The target is an AMIN domain-containing protein from unclassified Nitrospira.

Target sequence: MHIRITCRRLLLFGLTALLLCTLGMAPHPSSEVHLWELLSAPSSPDQPQITRQPWVIRAQKIRLHQTILDMLRDPKLPVPSGIILDLTSDTSHEMVIDSKTPGALSTTIIQGHAQKVADSDIILVIKDRSIAGTIRMDTRVFRIQSTGDNEHLLVEINPEKLPPD

Starting minibinder sequence: RRRRRFRRFLRYFKEFLKDGKPNENDIILMVQLAAVYFKSNPSPSAREVIRELLKKAKKMKNKKIKDFFKKIFFR

A model of the two together, with the target as the first chain:
Amino acid sequence: MHIRITCRRLLLFGLTALLLCTLGMAPHPSSEVHLWELLSAPSSPDQPQITRQPWVIRAQKIRLHQTILDMLRDPKLPVPSGIILDLTSDTSHEMVIDSKTPGALSTTIIQGHAQKVADSDIILVIKDRSIAGTIRMDTRVFRIQSTGDNEHLLVEINPEKLPPD
Amino acid sequence: RRRRRFRRFLRYFKEFLKDGKPNENDIILMVQLAAVYFKSNPSPSAREVIRELLKKAKKMKNKKIKDFFKKIFFR
Repeated sequence: MHIRITCRRLLLFGLTALLLCTLGMAPHPSSEVHLWELLSAPSSPDQPQITRQPWVIRAQKIRLHQTILDMLRDPKLPVPSGIILDLTSDTSHEMVIDSKTPGALSTTIIQGHAQKVADSDIILVIKDRSIAGTIRMDTRVFRIQSTGDNEHLLVEINPEKLPPD
Repeated sequence: RRRRRFRRFLRYFKEFLKDGKPNENDIILMVQLAAVYFKSNPSPSAREVIRELLKKAKKMKNKKIKDFFKKIFFR
């Protein structure tokens, strides 16, 4: 009765699955440029002790996209637009670069803010393959730091839990 | 406002320096980041962080790093 229609239904399911796969990709266009990826692997048992402090909301290893880092570092290359900073699995912001200036000892200083976040402040310092940085979005505060061996840690801080001076 | 932000920044650095194993590049990155903040927020607490960074930099025996610290934080 419907055996020949079943073959066509399988093709329609295959085509529908392809469409859903493309629709299931990140809601952003494929032209997005991400400065780093959040590493989805579980936390290593040898994480730095800083990740256990009471003022740490989250800490996650990140891998820098070195080609993008090279464009930010090199004074002869144009400053790329559309750079996305992924802060959590649910939270990303486009960085707007306000200045790129040389620092001492072959560092590059990037200062900027998040597009569509009026109370934001981004500072990245780049040297070779490594960065250090601070990102403030409204009341949220993130730090980026090298942990050695070309690894970096993205740490969200609860400023209310920092010890007093 | 910026005084509170700078204290939080300094506390974070002090904790990192206790447990981290920063190499020369990490020290340079941290000093440069601190210099951006310190430009707006000089304080005794900032000098403590700078002293700790200078101690690590001295172990590296790099004169350019020491001269950079002196320019930023003592003149």

All structures and binding effects described here are computed rather than measured.

The first candidate changes the binder by F16L + L33A, and its predicted interaction with the target suffers. No reliable bound arrangement emerges. In the starting design, F16 on helix 1 rests against target Q145, while L33 on helix 2 covers the target's strand residues I123, V125, A132 and G133. Alanine would leave much of that nonpolar patch unfilled, although either change could be responsible.

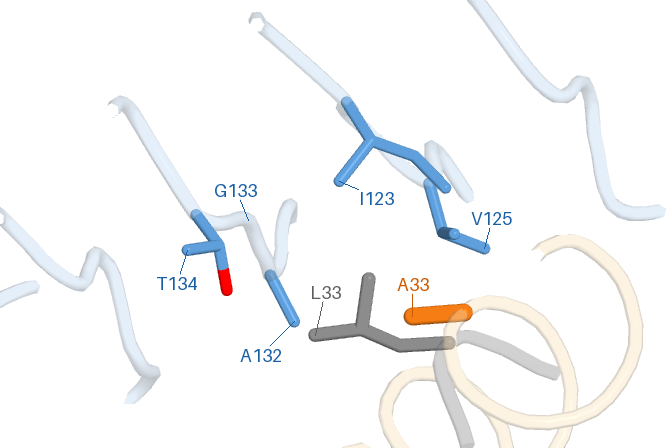
L33A beside target I123, V125, A132, G133 and T134, with the old side chain gray, the new one orange and the target's residues blue. Here and below, any dashes link polar atoms that lie close in one sampled model; the discussion ignores those that don't recur across predictions.

L29F produces weaker predicted binding, and the model cannot place this variant with any certainty. The original leucine, on helix 2, nestles among target V125, I126, K127, S130 and I131. Phenylalanine is also hydrophobic, so the likely problem is fitting a larger, rigid ring into that space.

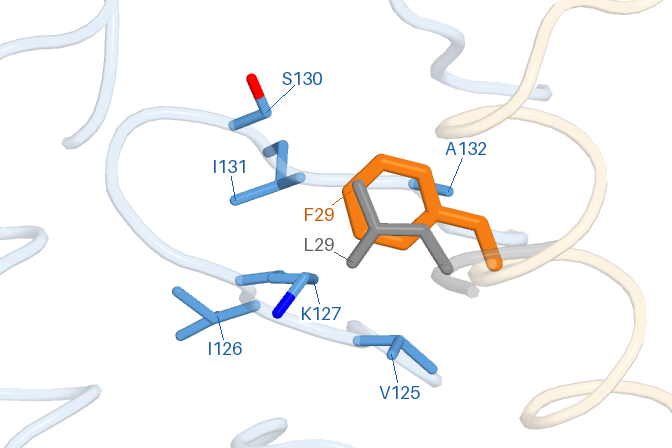
L29F among target V125, I126, K127, S130, I131 and A132.

For R5N + S45Q, predicted affinity stays about level with the best design so far, still the starting one. Binder R5 forms a salt bridge with target D121 but also lies near the like-charged R136. Asparagine gives up the bridge and hydrogen-bonds to R136 instead, plausibly an even trade. Position 45, on helix 3, makes no lasting contact in either form.

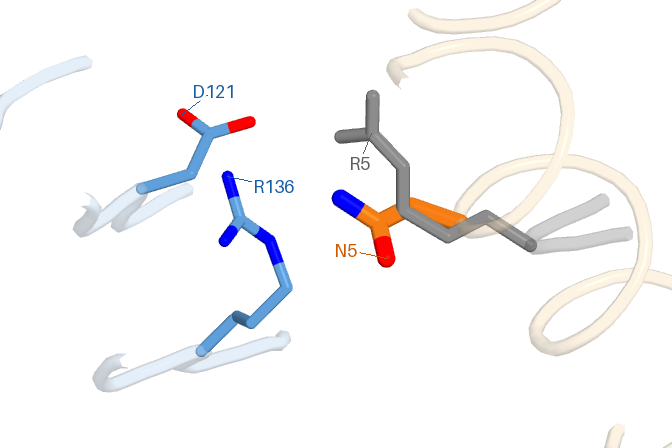
R5N with target D121 and R136.

The N41Y + F68Q variant's modelled grip is tighter than before, and both changes are carried forward. On helix 4, F68 touches target A104 and L105; glutamine keeps only L105, while the neighboring binder residue F69 now reaches both. Loop position 41 has no consistent contact before or after. Helix 4 may settle differently, but the contacts do not clearly explain the gain.

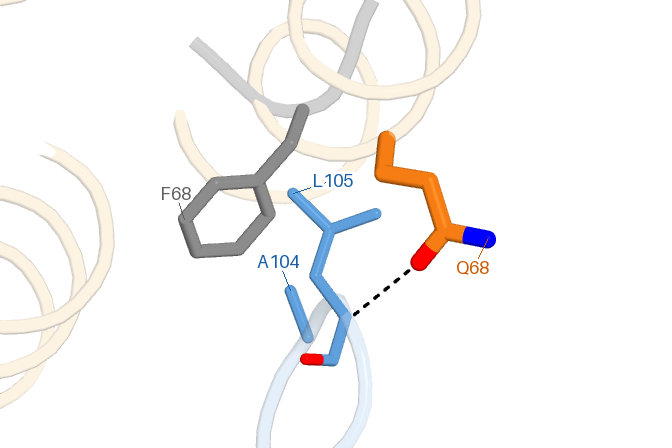
F68Q next to target A104 and L105.

Computed binding places D26L + Q32M below the best design so far. Both changes remove hydrogen bonds from helix 2. D26 bonds to target S146, which leucine only grazes. Q32 bonds to target T107 and the backbone of A104, and methionine occupies much the same space without those bonds or the contact with I109. Either loss could account for the decline.

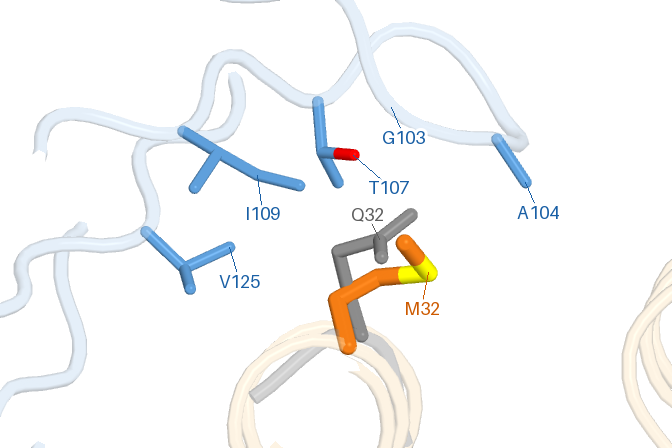
Q32M with target G103, A104, T107, I109 and V125.

With L33Q, the predicted interaction suffers. Glutamine finds hydrogen bonds to target T134 and R143 and stays against V125 and G133, but loses leucine's contacts with I123 and A132. The new bonds apparently do not repay the cost of putting a polar amide on this nonpolar patch.

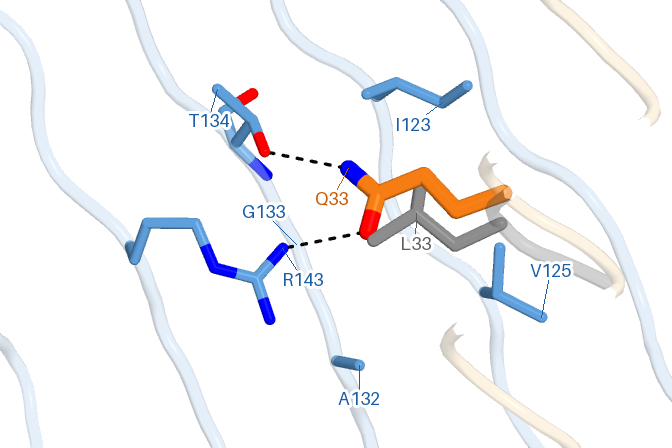
L33Q with target I123, V125, A132, G133, T134 and R143.

N25D + Y37R leaves predicted binding essentially unaltered. Binder N25 hydrogen-bonds to target D128, whereas aspartate sets a like charge beside it. Further along helix 2, arginine keeps tyrosine's contact with target I123 and exchanges its hydrogen bond to T134 for a salt bridge with D121. A loss and a gain may cancel, or both may matter little.

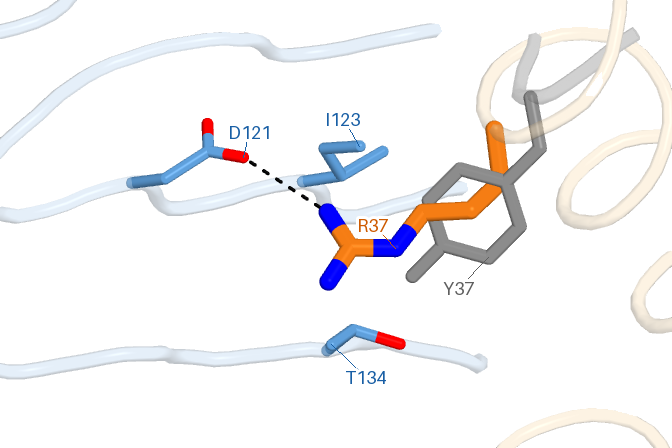
Y37R with target D121, I123 and T134.

For I28S + I72E, predicted affinity falls. On helix 2, I28 spans target L105 and K127, and the shorter serine reaches only K127. On helix 4, glutamate lies against target A104, which I72 merely brushes, while binder F69 loses both A104 and L105. Poorer nonpolar cover in this corner is a possible cause, though the two changes cannot be separated.

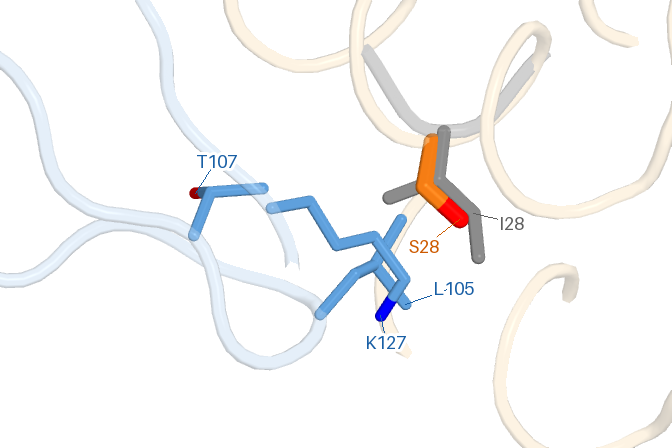
I28S near target L105, T107 and K127.

The Y12I + S40K variant is expected to grip more tightly, and it becomes the best design so far. Isoleucine on helix 1 gives up tyrosine's contacts with target I50, R143 and Q145, keeping W55 and adding I157, both hydrophobic partners. At the end of helix 2, lysine forms a salt bridge with target D121 where serine had no regular partner. Binder Y41 also gains a hydrogen bond to D121, and binder V36 reaches Q111. Either change could supply the benefit.

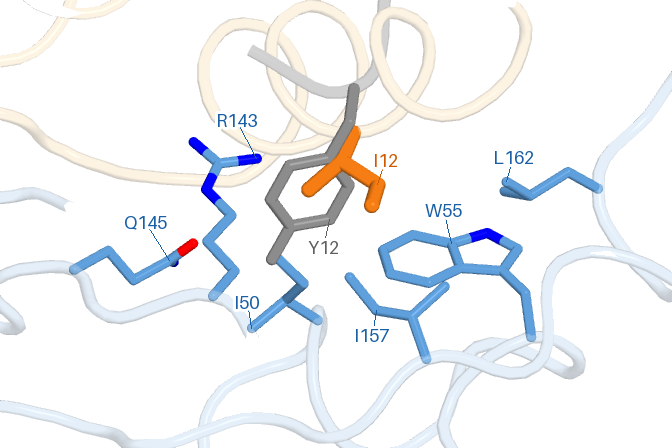
Y12I with target I50, W55, R143, Q145, I157 and L162.

The prediction for I12R + Q32R lands far below the best design so far, with no dependable model of the complex. One arginine replaces the isoleucine lying against target W55 and I157. The other replaces a glutamine fitted among target G103, T107, I109 and V125. Both sites plausibly struggle to accommodate a long, charged side chain.

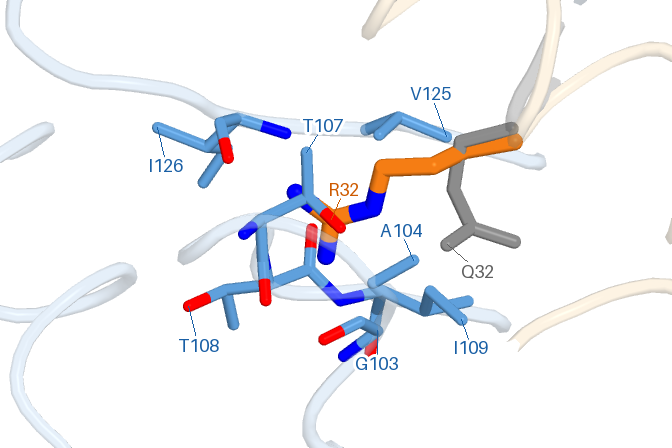
Q32R laid onto the earlier design's pose, with target G103, A104, T107, T108, I109, V125 and I126.

The predicted interaction of the V36G variant suffers badly. Valine on helix 2 sits against target I109, Q111 and I123, and glycine retains only a faint touch on Q111. Removing the side chain probably leaves a gap over the two isoleucines, and glycine may also destabilize the helix.

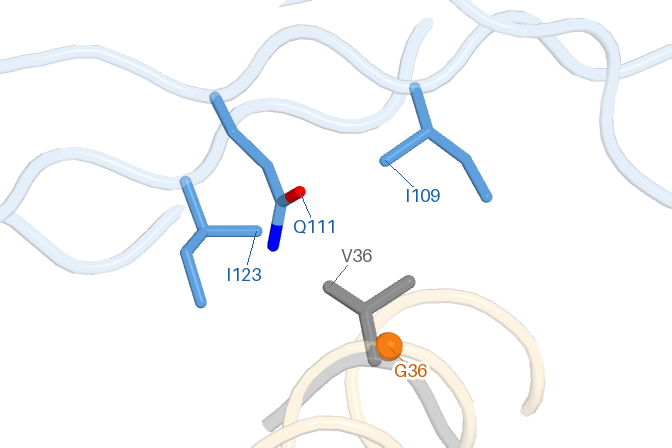
V36G opposite target I109, Q111 and I123.

F16E + Q32M produces about the same predicted binding as the best design so far. Glutamate keeps phenylalanine's contact with target Q145 and adds a salt bridge to R143. Methionine again loses the hydrogen bonds to target A104 and T107, along with the I109 contact. The pair alone cannot show whether these effects are negligible or offsetting.

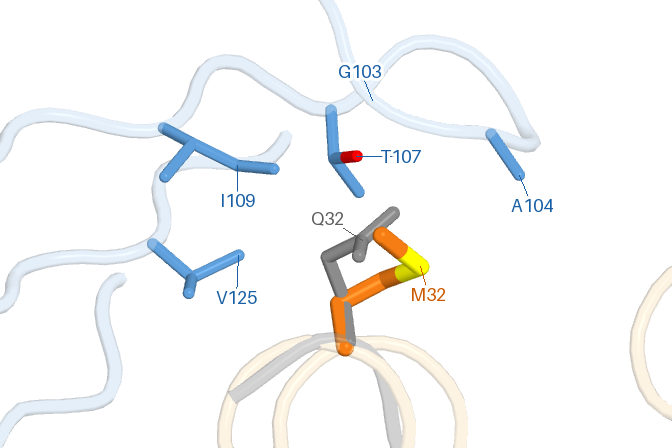
Q32M against target G103, A104, T107, I109 and V125.

For F16E alone, predicted affinity rises, and the change is kept. Glutamate trades the contact with target Q145 for one with I50 and a salt bridge to R143, suggesting that a complementary charge suits this spot better than an aromatic ring. The previous candidate differs only by Q32M, so that change evidently cancels the benefit.

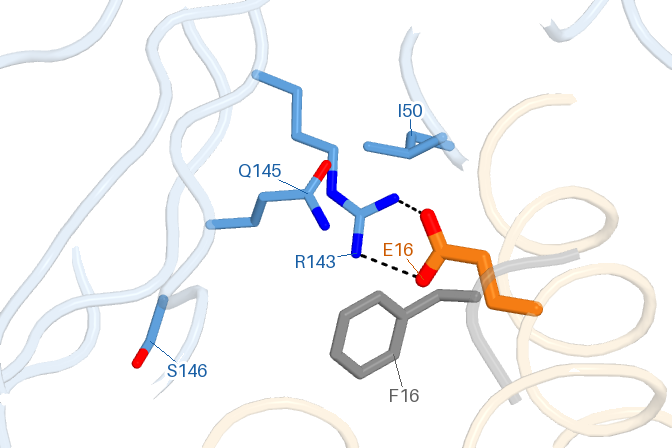
F16E with target I50, R143, Q145 and S146.

The modelled grip of I28M + I65Y is no tighter or looser than before. Methionine keeps target L105 but lets go of K127, and tyrosine on helix 4 loses the contact I65 has with L105. Meanwhile binder R5 gains a salt bridge to target D119. The lost contacts seem either dispensable or compensated.

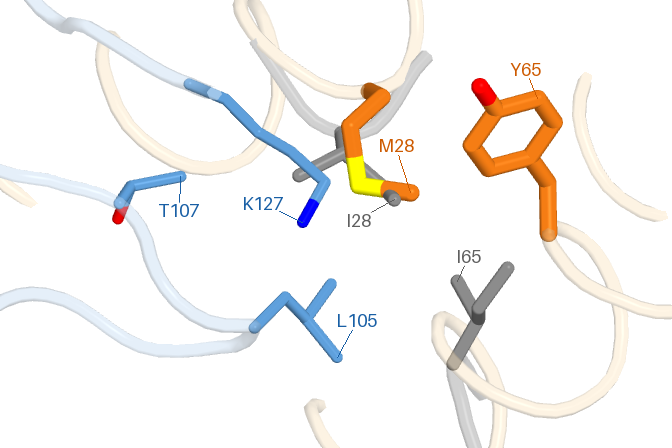
I28M + I65Y near target L105, T107 and K127.

S45E ranks below the best design so far in computed binding. Serine only skims D165, the target's last residue, and glutamate holds no contact at all. Repulsion between the acidic groups is conceivable, especially as neutral glutamine was tolerated here alongside R5N, but the contacts do not establish a cause.

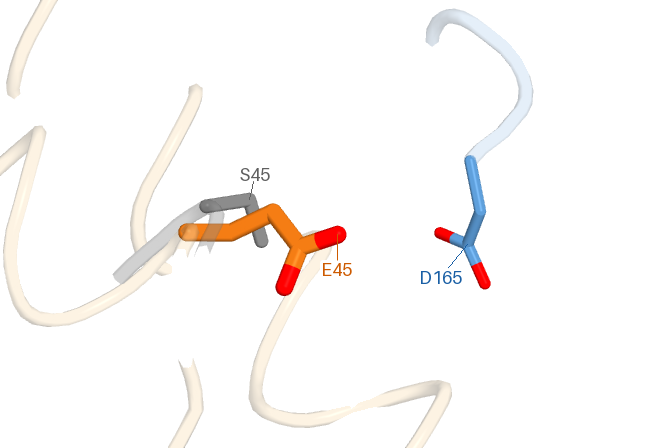
S45E and target D165.

With I12F + Y37R, the predicted interaction suffers. Phenylalanine keeps target W55 and adds R143 and I157, but loses L162, which I12 now touches. Arginine hydrogen-bonds to target T134, where the tyrosine rested, without its earlier salt bridge to D121. Y37R was tolerated alongside N25D, which casts some suspicion on the ring at position 12, though neither change is isolated.

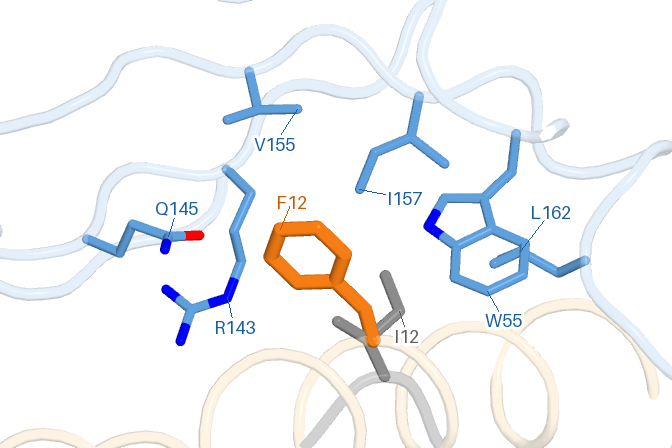
I12F with target W55, R143, Q145, V155, I157 and L162.

V36I yields roughly unaltered predicted binding. Isoleucine preserves valine's contacts with target I109 and I123 and drops Q111. Set beside the glycine result, this suggests that covering the two isoleucines is what counts, and that an extra carbon adds little. Valine stays.

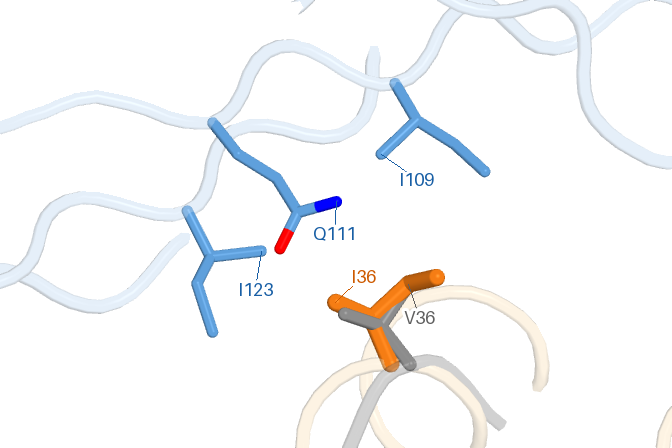
V36I opposite target I109, Q111 and I123.

For I28E, predicted affinity stays about level. Glutamate gives up target L105 and forms a salt bridge with K127, while binder N25 loses its contact with that lysine. Position 28 lies between a hydrophobic and a charged partner and appears able to serve either. The design keeps isoleucine.

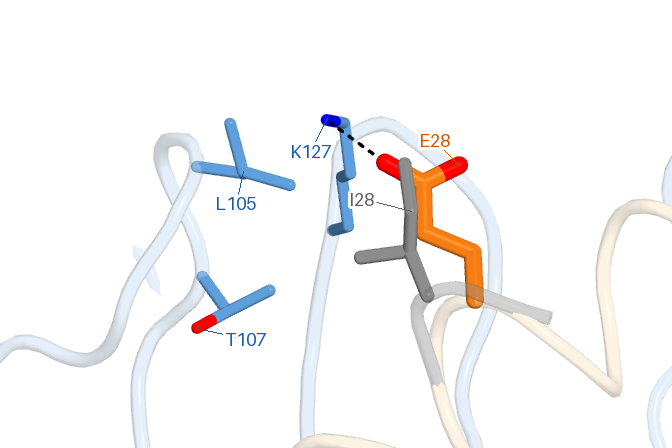
I28E near target L105, T107 and K127.

The R8E + G20Y variant's predicted grip is tighter, and both changes are adopted. On helix 1, position 8 moves from target L162 to P159, and loop position 20 has no persistent contact in either form. Binder R5 gains contacts with target D119 and R136, and binder R11 hydrogen-bonds to the backbone of L162. Glutamate might steady this arginine-rich helix, but the same gains at R5 and R11 accompanied I28E without benefit, so the cause remains uncertain.

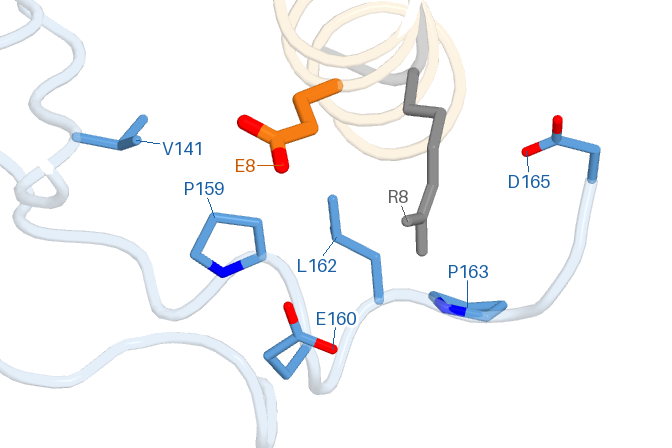
R8E with target V141, P159, E160, L162, P163 and D165.

This last candidate is the best overall, carrying R8E + Y12I + F16E + G20Y + S40K + N41Y + F68Q. Its interface is modelled with confidence, and its predicted binding is far better than that of the starting design.

Final sequence: RRRRRFREFLRIFKEELKDYKPNENDIILMVQLAAVYFKKYPSPSAREVIRELLKKAKKMKNKKIKDQFKKIFFR

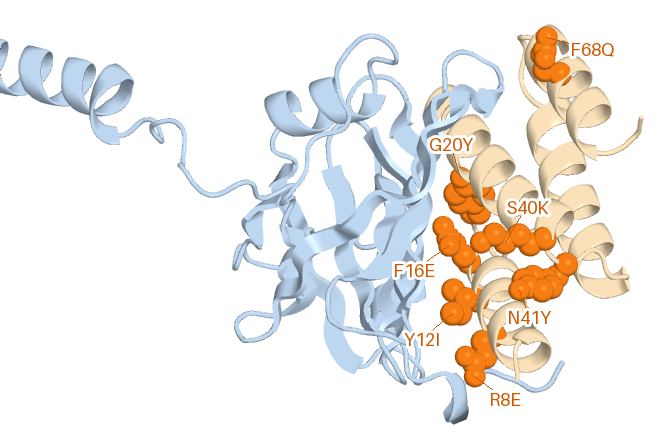
The final complex, with the target pale blue, the binder pale orange and the side chains that differ from the start as orange spheres.

The predictions favor a binder that lays aliphatic side chains from helix 2 across the target's strands: leucine at 29 against V125 to K127, S130 and I131, leucine at 33 over I123, V125, A132 and G133, and valine or isoleucine at 36 over I109 and I123. They prefer glutamine to methionine at 32, beside target T107, although its hydrogen bonds do not appear in the final model.

On helix 1, the clearest predicted gain is glutamate at 16, paired with target R143. Isoleucine at 12, near the target's hydrophobic I157 and L162, is favored with less certainty because it arrived with K40, whose final partner is target Q111 rather than D121. E8, Y20, Y41 and Q68 likewise have support only in pairs. Binder F9 and F13 also lie against the target around T134 but remain untested, while position 28 accepts isoleucine or glutamate.

The predictions argue against phenylalanine at 29, glutamine at 33, glycine at 36 and glutamate at 45, and against placing arginines at both 12 and 32. Overall, they favor preserving the closely fitted nonpolar center and matching the target's charges around it.